The starting design is a nanobody modelled against an Fe-S oxidoreductase from unclassified Thermoplasmatales. Nobody has measured binding here; every structure and outcome comes from prediction.

Target: MNVKIIKSLKKIYISIPSFNCQNCHQCCGPIIWFEPEEILIKDYLIKKKINRIIWTKEEFKHNKMRCPYIINDKCIIYPVRPIVCRLQGNISDLKCKLSTNCKLMSQNELNFIREEFIKLIKQTNGINILYSTYKPEYESVP

Starting nanobody: QVQLVESGGGLVQPGRSLRLSCAASGYTFVLFDMAWYRQAPGKQRELVASISFSGFTNYADSVKGRFTISRDNGKNTVYLQMNSLKPEDTAVYYCNVEELGYWGQGTQVTVSS

Folding the sequences together gives this model.
């Protein structure tokens, strides 16, 4: 169950090109992720004894909208970062301003990742569950 | 649960324009197709415009040339620019994440003299 989900997610992650991040953190802001990613992130946080961090809107403003997992200019959850953080610099909609000579992902590569990731979200019953570094929107009424 | 929030609706005269926005706080659209649907009283909900994760757009024949769908993944927002509005465009407009089945609560657009 979780082993199969983790294998599938890692297969998706391997298919996203590596990109030489210059650690400027301009794209490292509030993020959300789904249940497949949470399985990996939760396990990592526990094993590394890292506290889960969720900031209010005011806390983000005080910290210049920077991701709370950036500690001493490094992402302390980098090995398990969500898919959106892995797509930075690899697709035209999320180009890195300091981009090197990395080639953008092809349409076929993006289609594969999209199809596999959406399938994985549905398999984990994760459609109705989002995780975030930002305090969730109010869900007081369905 | 994710709540999609539409805004920008209102009462306008024929020939005028409105811009609808759809946002989900903290939610990125980058891998998902987004769409606008509308529903007039007594009618079935119909697709107005869609934009794929890769940027391809599609429009209902009744709005082609007048409406433009766009997305800003950096702001987690999808827009519907509605020009040359007609009384027939009167409806509740809904934002939708196609693959996930997320819907907003809708925003009323009324085109009336």
């Amino acid at each position: 169950m979780n082993v199969k989900i983790i294998k599938s997610l890692k297969k998706i992650y391997i298919s996203i090109p590596s990109f030489n991040c210059q650690n400027c953190h301009q794209c490292c802001g509030p993020i959300i992720w789904f249940e497949p990613e949470e399985i990996l992130i939760k396990d990592y946080l526990i094993k590394k004894k890292i506290n889960r961090i969720i900031w209010t809107k005011e806390e983000f403003k005080h910290n210049k909208m920077r991701c709370p997992y950036i500690i001493n200019d490094k992402c302390i959850i980098y090995p398990v970062r969500p898919i959106v953080c892995r797509l930075q610099g690899n697709i035209s909609d999320l180009k890195c301003k300091l981009s090197t000579n990395c080639k953008l992902m092809s349409q076929n590569e993006l289609n594969f990742i999209r199809e596999e990731f959406i399938k994985l979200i549905k398999q984990t019953n994760g459609i109705n569950i989002l995780y975030s570094t930002y305090k969730p929107e109010y869900e007081s009424v369905p | 649960q994710v709540q999609l929030v539409e805004s920008g609706g209102g009462l306008v005269q024929p020939g005028r324009s409105l811009r609808l926005s759809c946002a989900a706080s903290g939610y990125t659209f980058v891998l998902f197709d987004m769409a606008w649907y509308r529903q007039a009283p007594g009618k079935q909900r119909e697709l107005v415009a869609s934009i794929s994760f890769s940027g391809f757009t599609n429009y209902a024949d009744s709005v082609k040339g007048r409406f433009t769908i766009s997305r800003d993944n950096g702001k987690n927002t999808v827009y519907l620019q509605m020009n040359s509005l007609k009384p027939e465009d009167t409806a509740v407009y809904y934002c939708n994440v196609e693959e996930l089945g997320y819907w907003g609560q809708g925003t009323q657009v009324t085109v009336s003299s």

Residues are numbered sequentially along each chain, without an antibody scheme. CDR1 lies across a largely hydrophobic surface: binder Y27 meets target I32, F34 and L130, T28 meets target V84, and V30 meets target I91 and L94. Binder L31 sits against target I83, L87 and R114, and F32 against target F34 and I118. From CDR2, F53 rests on the target helix carrying L110, N111 and R114, while in CDR3, L100 touches target F34 and Y102 reaches target I127. Binder D33 and E99 both form salt bridges with target R114.

## Variant 1: positions 26 and 53

With G to F at position 26 and F to W at position 53, the design comes out ahead in the prediction. In CDR1, the glycine only grazes target I31 and I32, whereas the phenylalanine settles against I32. In CDR2, the tryptophan keeps the contacts with target L110, N111 and R114 and extends to Q107, as a larger ring can along a helix face. Both swaps add contact surface, so neither can take the credit alone. This variant becomes the incumbent, the best design so far.

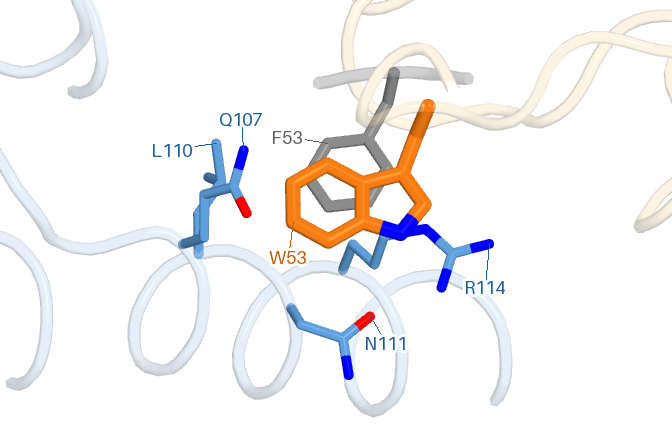
F to W at position 53 beside target Q107, L110, N111 and R114, with the old side chain gray, the new one orange and target residues blue. The close-ups each come from a single predicted structure, whose polar contacts are dashed; only those that persist from model to model count as bonds in the text.

## Variant 2: position 27

Y to P at position 27 makes predicted binding stronger. In the incumbent's model, this CDR1 tyrosine lies against target P30 and I31; the proline instead nestles among target I32, W33, F34 and L130. A compact, nonpolar ring suits those hydrophobic neighbours, and its restricted backbone may also steady the loop. P27 is carried forward.

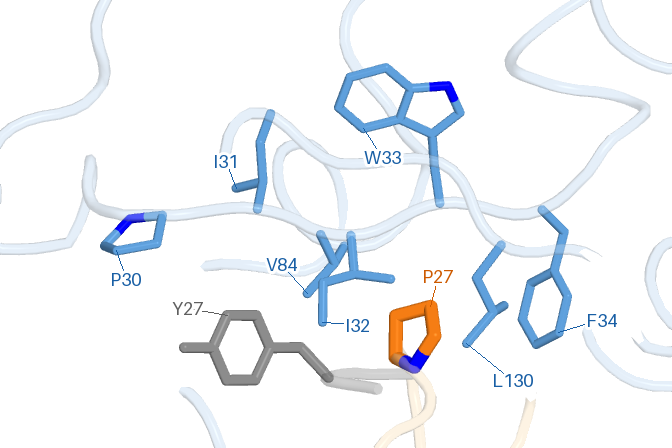
Y to P at position 27, with target P30, I31, I32, W33, F34 and L130.

## Variant 3: positions 28 and 99

The next variant combines T to P at position 28 with E to G at position 99, and it underperforms in silico. The proline keeps threonine's contact with target V84 and adds F34, although binder P27 loses target W33. In CDR3, glycine preserves the backbone hydrogen bond to target K122 but gives up the salt bridge to R114 and the contact with I118. Losing the glutamate is a plausible cause, though a second consecutive proline could also strain CDR1. The incumbent stays.

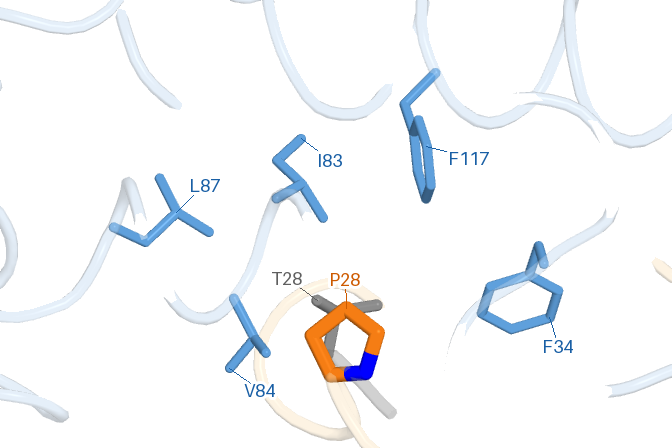
T to P at position 28, with target F34, I83, V84, L87 and F117.

## Variant 4: positions 32 and 54

After F to N at position 32 and S to D at position 54, the modelled interaction gets much weaker. The nanobody can no longer be placed reliably, so only the old contacts are informative. Binder F32 lies between target F34 and I118, a greasy setting for a small amide, while S54 in CDR2 just brushes target Q107. I suspect the missing aromatic ring more than the added charge, but the pair cannot settle that. Both swaps are dropped.

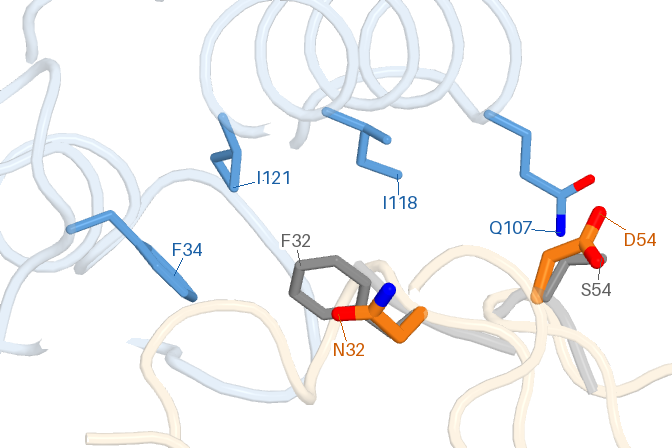
F to N at position 32 and S to D at position 54, laid onto the earlier design's pose near target F34, Q107, I118 and I121.

## Variant 5: positions 26 and 31

Pairing F to L at position 26 with L to N at position 31 sharply decreases predicted affinity. Again there is no trustworthy arrangement to inspect. In the incumbent, F26 only skims target F34 and L130, but L31 fits against target L87, L110 and R114 and hydrogen bonds to R114 through its backbone. Asparagine is near leucine in size but polar, and burying it there would probably be costly. A contribution from position 26 remains possible, and neither swap is kept.

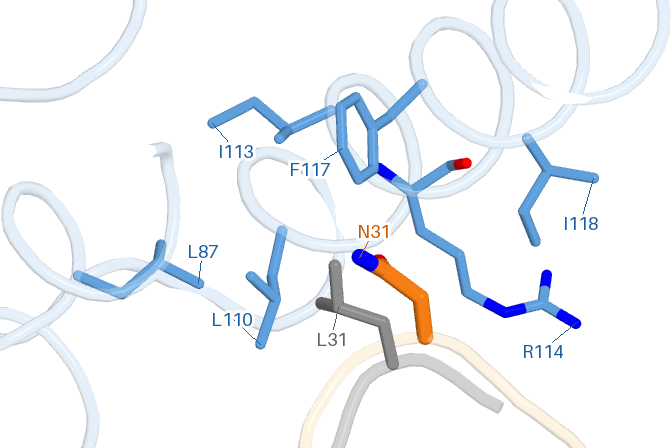
L to N at position 31, laid onto the earlier design's pose among target L87, L110, R114, F117 and I118.

## Variant 6: positions 30 and 100

V to Y at position 30, together with L to W at position 100, puts the design far behind in the prediction. Binder V30 contacts target I91 and D93, and L100 contacts target I127; the variant yields no dependable pose for comparison. Both swaps add considerable bulk, one in CDR1 and one in CDR3, and either might crowd its site. The incumbent is unchanged.

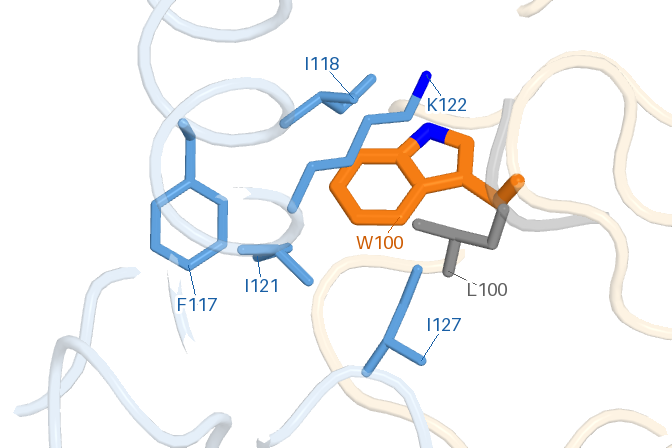
L to W at position 100, laid onto the earlier design's pose near target F117, I118, I121, K122 and I127.

## Variant 7: positions 54 and 99

Predicted binding is weaker with S to E at position 54 and E to L at position 99. The new glutamate, like the serine, hardly reaches target Q107. Leucine retains the contact with target I118 but loses the R114 salt bridge and the backbone hydrogen bond to K122. The nanobody also shifts, moving its P27 off target I32, W33 and F34 and onto V84. Together with variant 3, this suggests that an acid at position 99 helps anchor the pose, although both tests include a second swap. The variant is set aside.

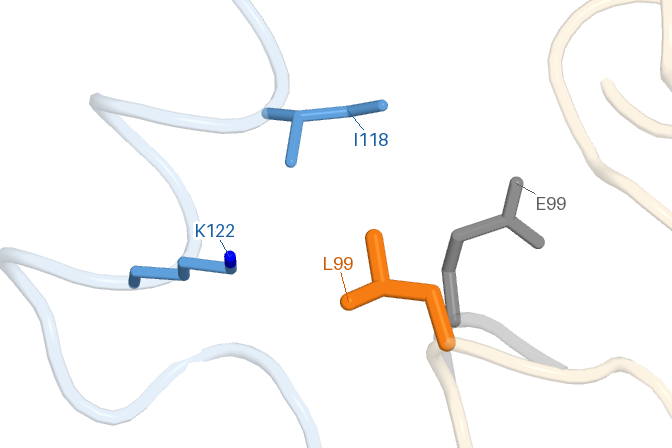
E to L at position 99 near target I118 and K122, with the old binder laid onto the new pose.

## Variant 8: positions 100 and 102

This variant carries L to R at position 100 and Y to L at position 102, and it underperforms badly in silico. Its binding geometry is too uncertain to read. In the incumbent, both CDR3 residues lean on target I127, and Y102 also touches target N128 and hydrogen bonds to the I127 backbone. Arginine brings charge to a hydrophobic patch near target K122, while leucine lacks tyrosine's ring and hydroxyl. Either could hurt, and both are discarded.

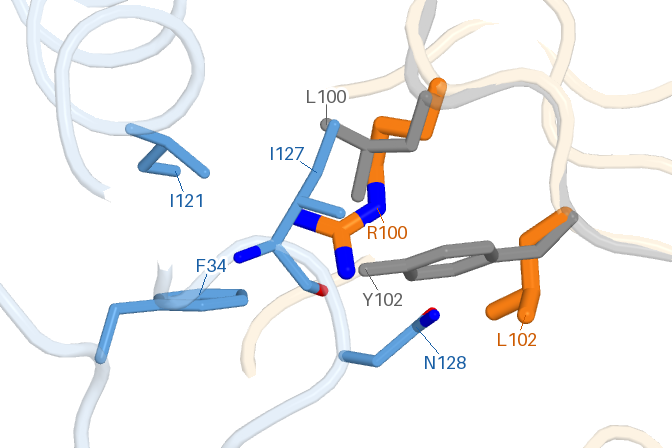
L to R at position 100 and Y to L at position 102, laid onto the earlier design's pose near target F34, I121, I127 and N128.

## Variant 9: position 33

Predicted affinity increases with D to N at position 33. The CDR1 aspartate forms a salt bridge with target R114, whereas the asparagine only brushes it, so the contacts do not explain the gain. Perhaps binder E99 is partner enough for the arginine, and a second acid costs more to desolvate than it returns. N33 joins the incumbent.

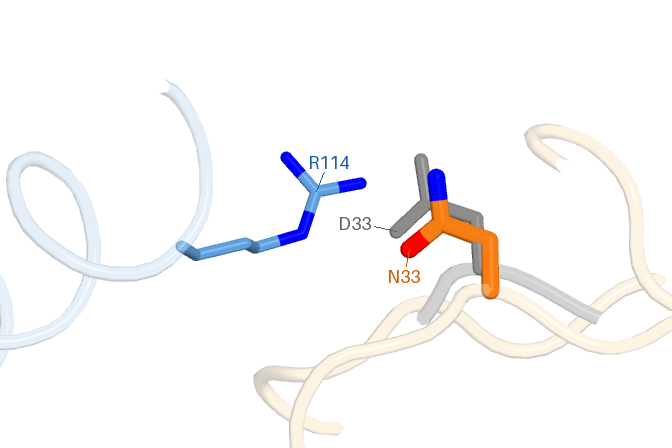
D to N at position 33, beside target R114.

## Variant 10: position 100

L to F at position 100 leaves predicted binding essentially unchanged. The leucine touches target F34 in the current model, while the phenylalanine lies against target I121, K122 and I127. Meanwhile, binder Y102 loses its hydrogen bond to the target I127 backbone. This looks like an even trade, at a site that accepts either of these nonpolar side chains. Leucine stays.

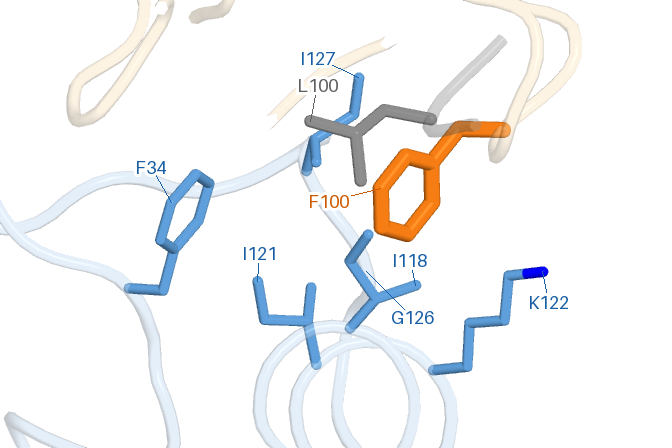
L to F at position 100, with target F34, I118, I121, K122 and I127.

## Variant 11: position 28

With T to S at position 28, the modelled interaction is about as strong as before. Threonine rests against target I83, and serine makes only glancing contact with target I83, V84 and F117. The missing methyl group evidently contributes little. The incumbent keeps its threonine.

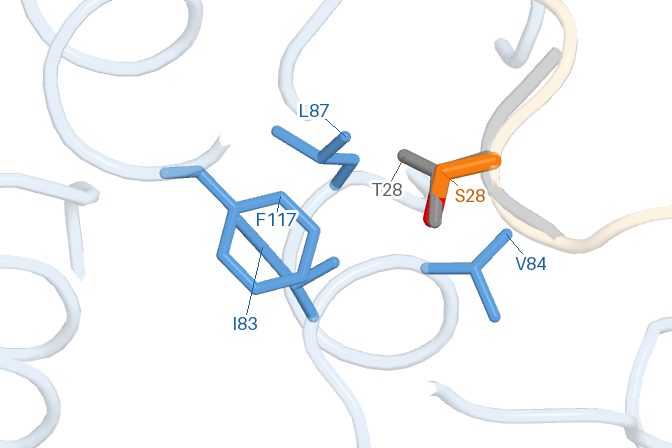
T to S at position 28, with target I83, V84, L87 and F117.

## Variant 12: position 26

F to K at position 26 makes predicted binding far weaker. The phenylalanine has only a light contact with target L130, while the lysine hydrogen bonds to the backbone of target C27 and lies along target P30 and I31. Next door, however, binder P27 leaves target W33, F34 and L130 for V84. The lysine's new contacts appear to come at the price of unseating CDR1 from its hydrophobic patch. F26 is retained.

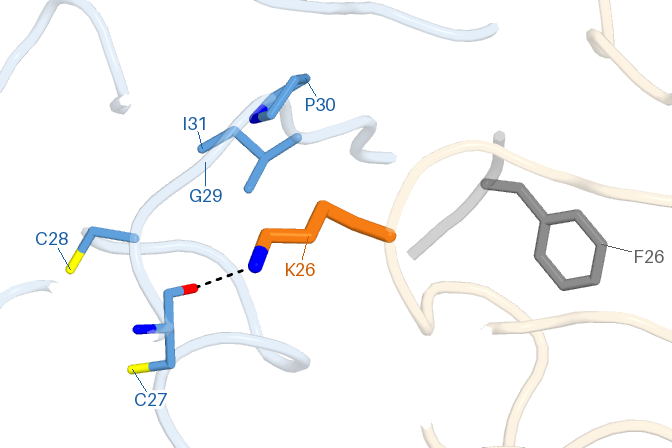
F to K at position 26 near target C27, P30 and I31, with the old binder laid onto the new pose.

## Variant 13: position 30

On its own, V to Y at position 30 outperforms the incumbent in silico. Valine touches target I91 and D93; tyrosine spreads across target L87, I91 and L94, hydrophobic side chains well suited to a broad ring. The interface adjusts too: binder L31 cedes target L87, and framework Q3 gains a hydrogen bond to the target I127 backbone. In hindsight, W100 is the likelier problem in variant 6, although that design also still had D33. Y30 is adopted.

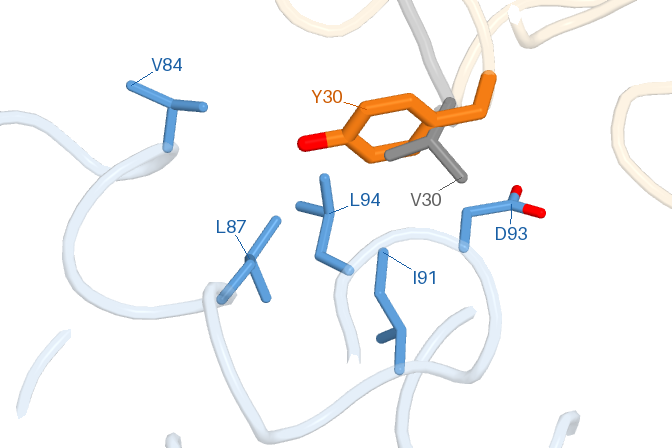
V to Y at position 30, with target V84, L87, I91, D93 and L94.

## Variant 14: positions 26 and 30

The modelled interaction gets weaker with F to Y at position 26 and Y to S at position 30. Binder F26 contacts target I127 in the incumbent, but the tyrosine only grazes target L130. Serine cannot cover target L87, I91 and L94, and merely skims I91 and D93. Binder Q3 and W53 also lose their hydrogen bonds to target I127 and N111, respectively. Removing the ring at position 30 is the natural suspect, though the swap at 26 may share the blame. Neither goes forward.

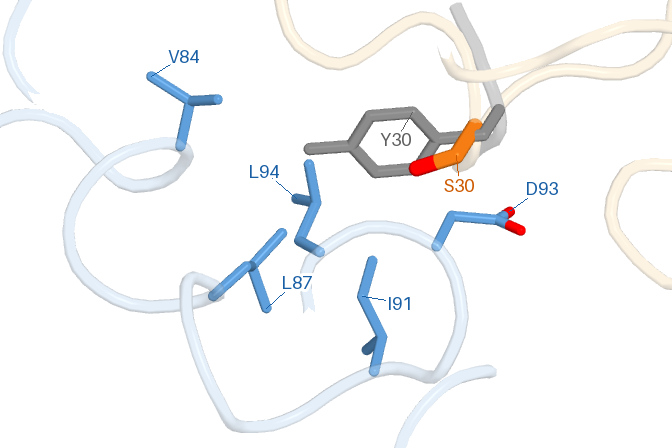
Y to S at position 30, with target V84, L87, I91, D93 and L94.

## Variant 15: position 31

L to I at position 31 comes out far behind in the prediction. Isoleucine keeps the contact and backbone hydrogen bond with target R114 but loses L110. Further away, binder Q3 and F26 let go of target I127, while V2 takes up target N128 and L130. The two side chains are isomers, so shape is the likely explanation: branching next to the backbone may spoil the fit and nudge the whole nanobody. L31 remains.

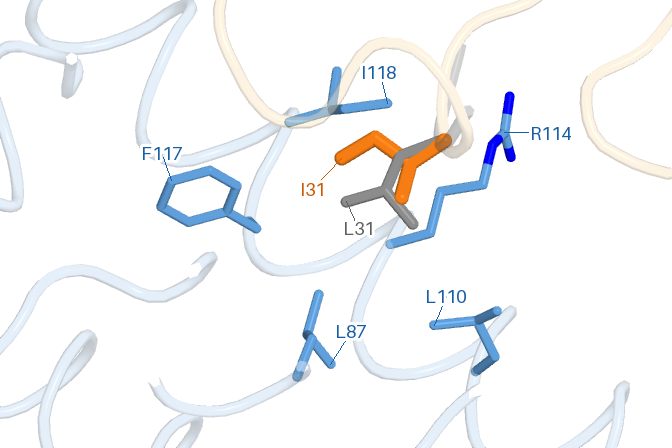
L to I at position 31, with target L87, L110, R114, F117 and I118.

## Variant 16: positions 97 and 99

With V to I at position 97 and E to D at position 99, predicted affinity increases. Isoleucine, like valine, is only marginally in touch with target I127. Aspartate preserves glutamate's salt bridge to target R114, its contact with I118 and its backbone hydrogen bond to K122. Elsewhere, binder Y30 gains target D93 and F26 loses target I127. These small differences do not explain the improvement, which cannot be assigned to either swap. Both are kept.

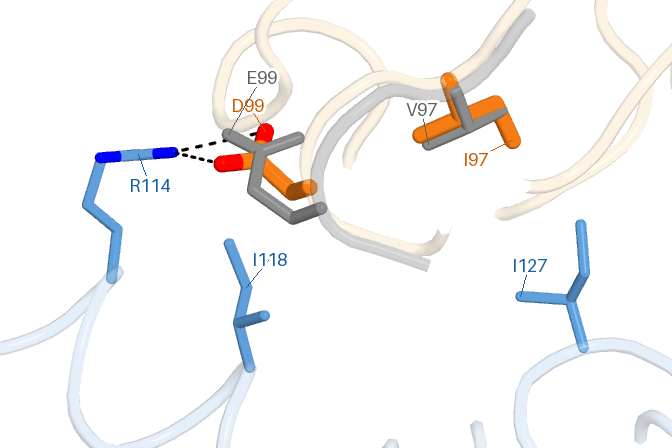
V to I at position 97 and E to D at position 99, with target R114, I118 and I127.

## The resulting design

Variant 16 is the best design overall, with predicted binding far stronger than at the start and a pose the model places with confidence. It differs from the original by F26, P27, Y30, N33, W53, I97 and D99.

Final nanobody: QVQLVESGGGLVQPGRSLRLSCAASFPTFYLFNMAWYRQAPGKQRELVASISWSGFTNYADSVKGRFTISRDNGKNTVYLQMNSLKPEDTAVYYCNIEDLGYWGQGTQVTVSS

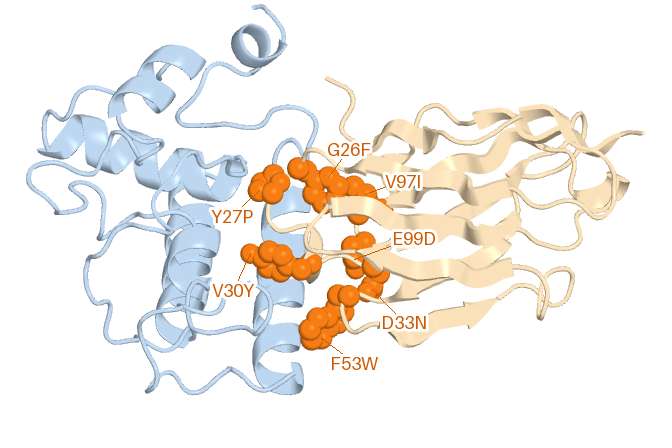
The whole final complex, with the target pale blue, the binder pale orange and side chains that differ from the start as orange spheres.

## What the target wants

The predictions favor a largely hydrophobic CDR1 with closely matched shapes: proline at 27 against target I32, W33, F34 and L130, tyrosine at 30 over target I91 and L94, and leucine at 31 against target L110 and R114. Phenylalanine at 32 spans target F34 and I118, and tryptophan at 53 covers the target helix from Q107 to R114, though neither was tested in isolation.

Around target R114, they favor an acid at binder position 99 and neutral asparagine at 33. Position 100 takes leucine or phenylalanine near target I121 and I127, with binder Y102 and Q3 also holding I127. Position 28 accepts threonine or serine.

The clearest things to avoid in the models are lysine at 26 and isoleucine at 31. Paired swaps also caution against asparagine at 31 or 32, serine at 30, tryptophan or arginine at 100, leucine at 102, and removing the acid at 99. A new contact appears to be worth little if it pulls CDR1 off its hydrophobic seat.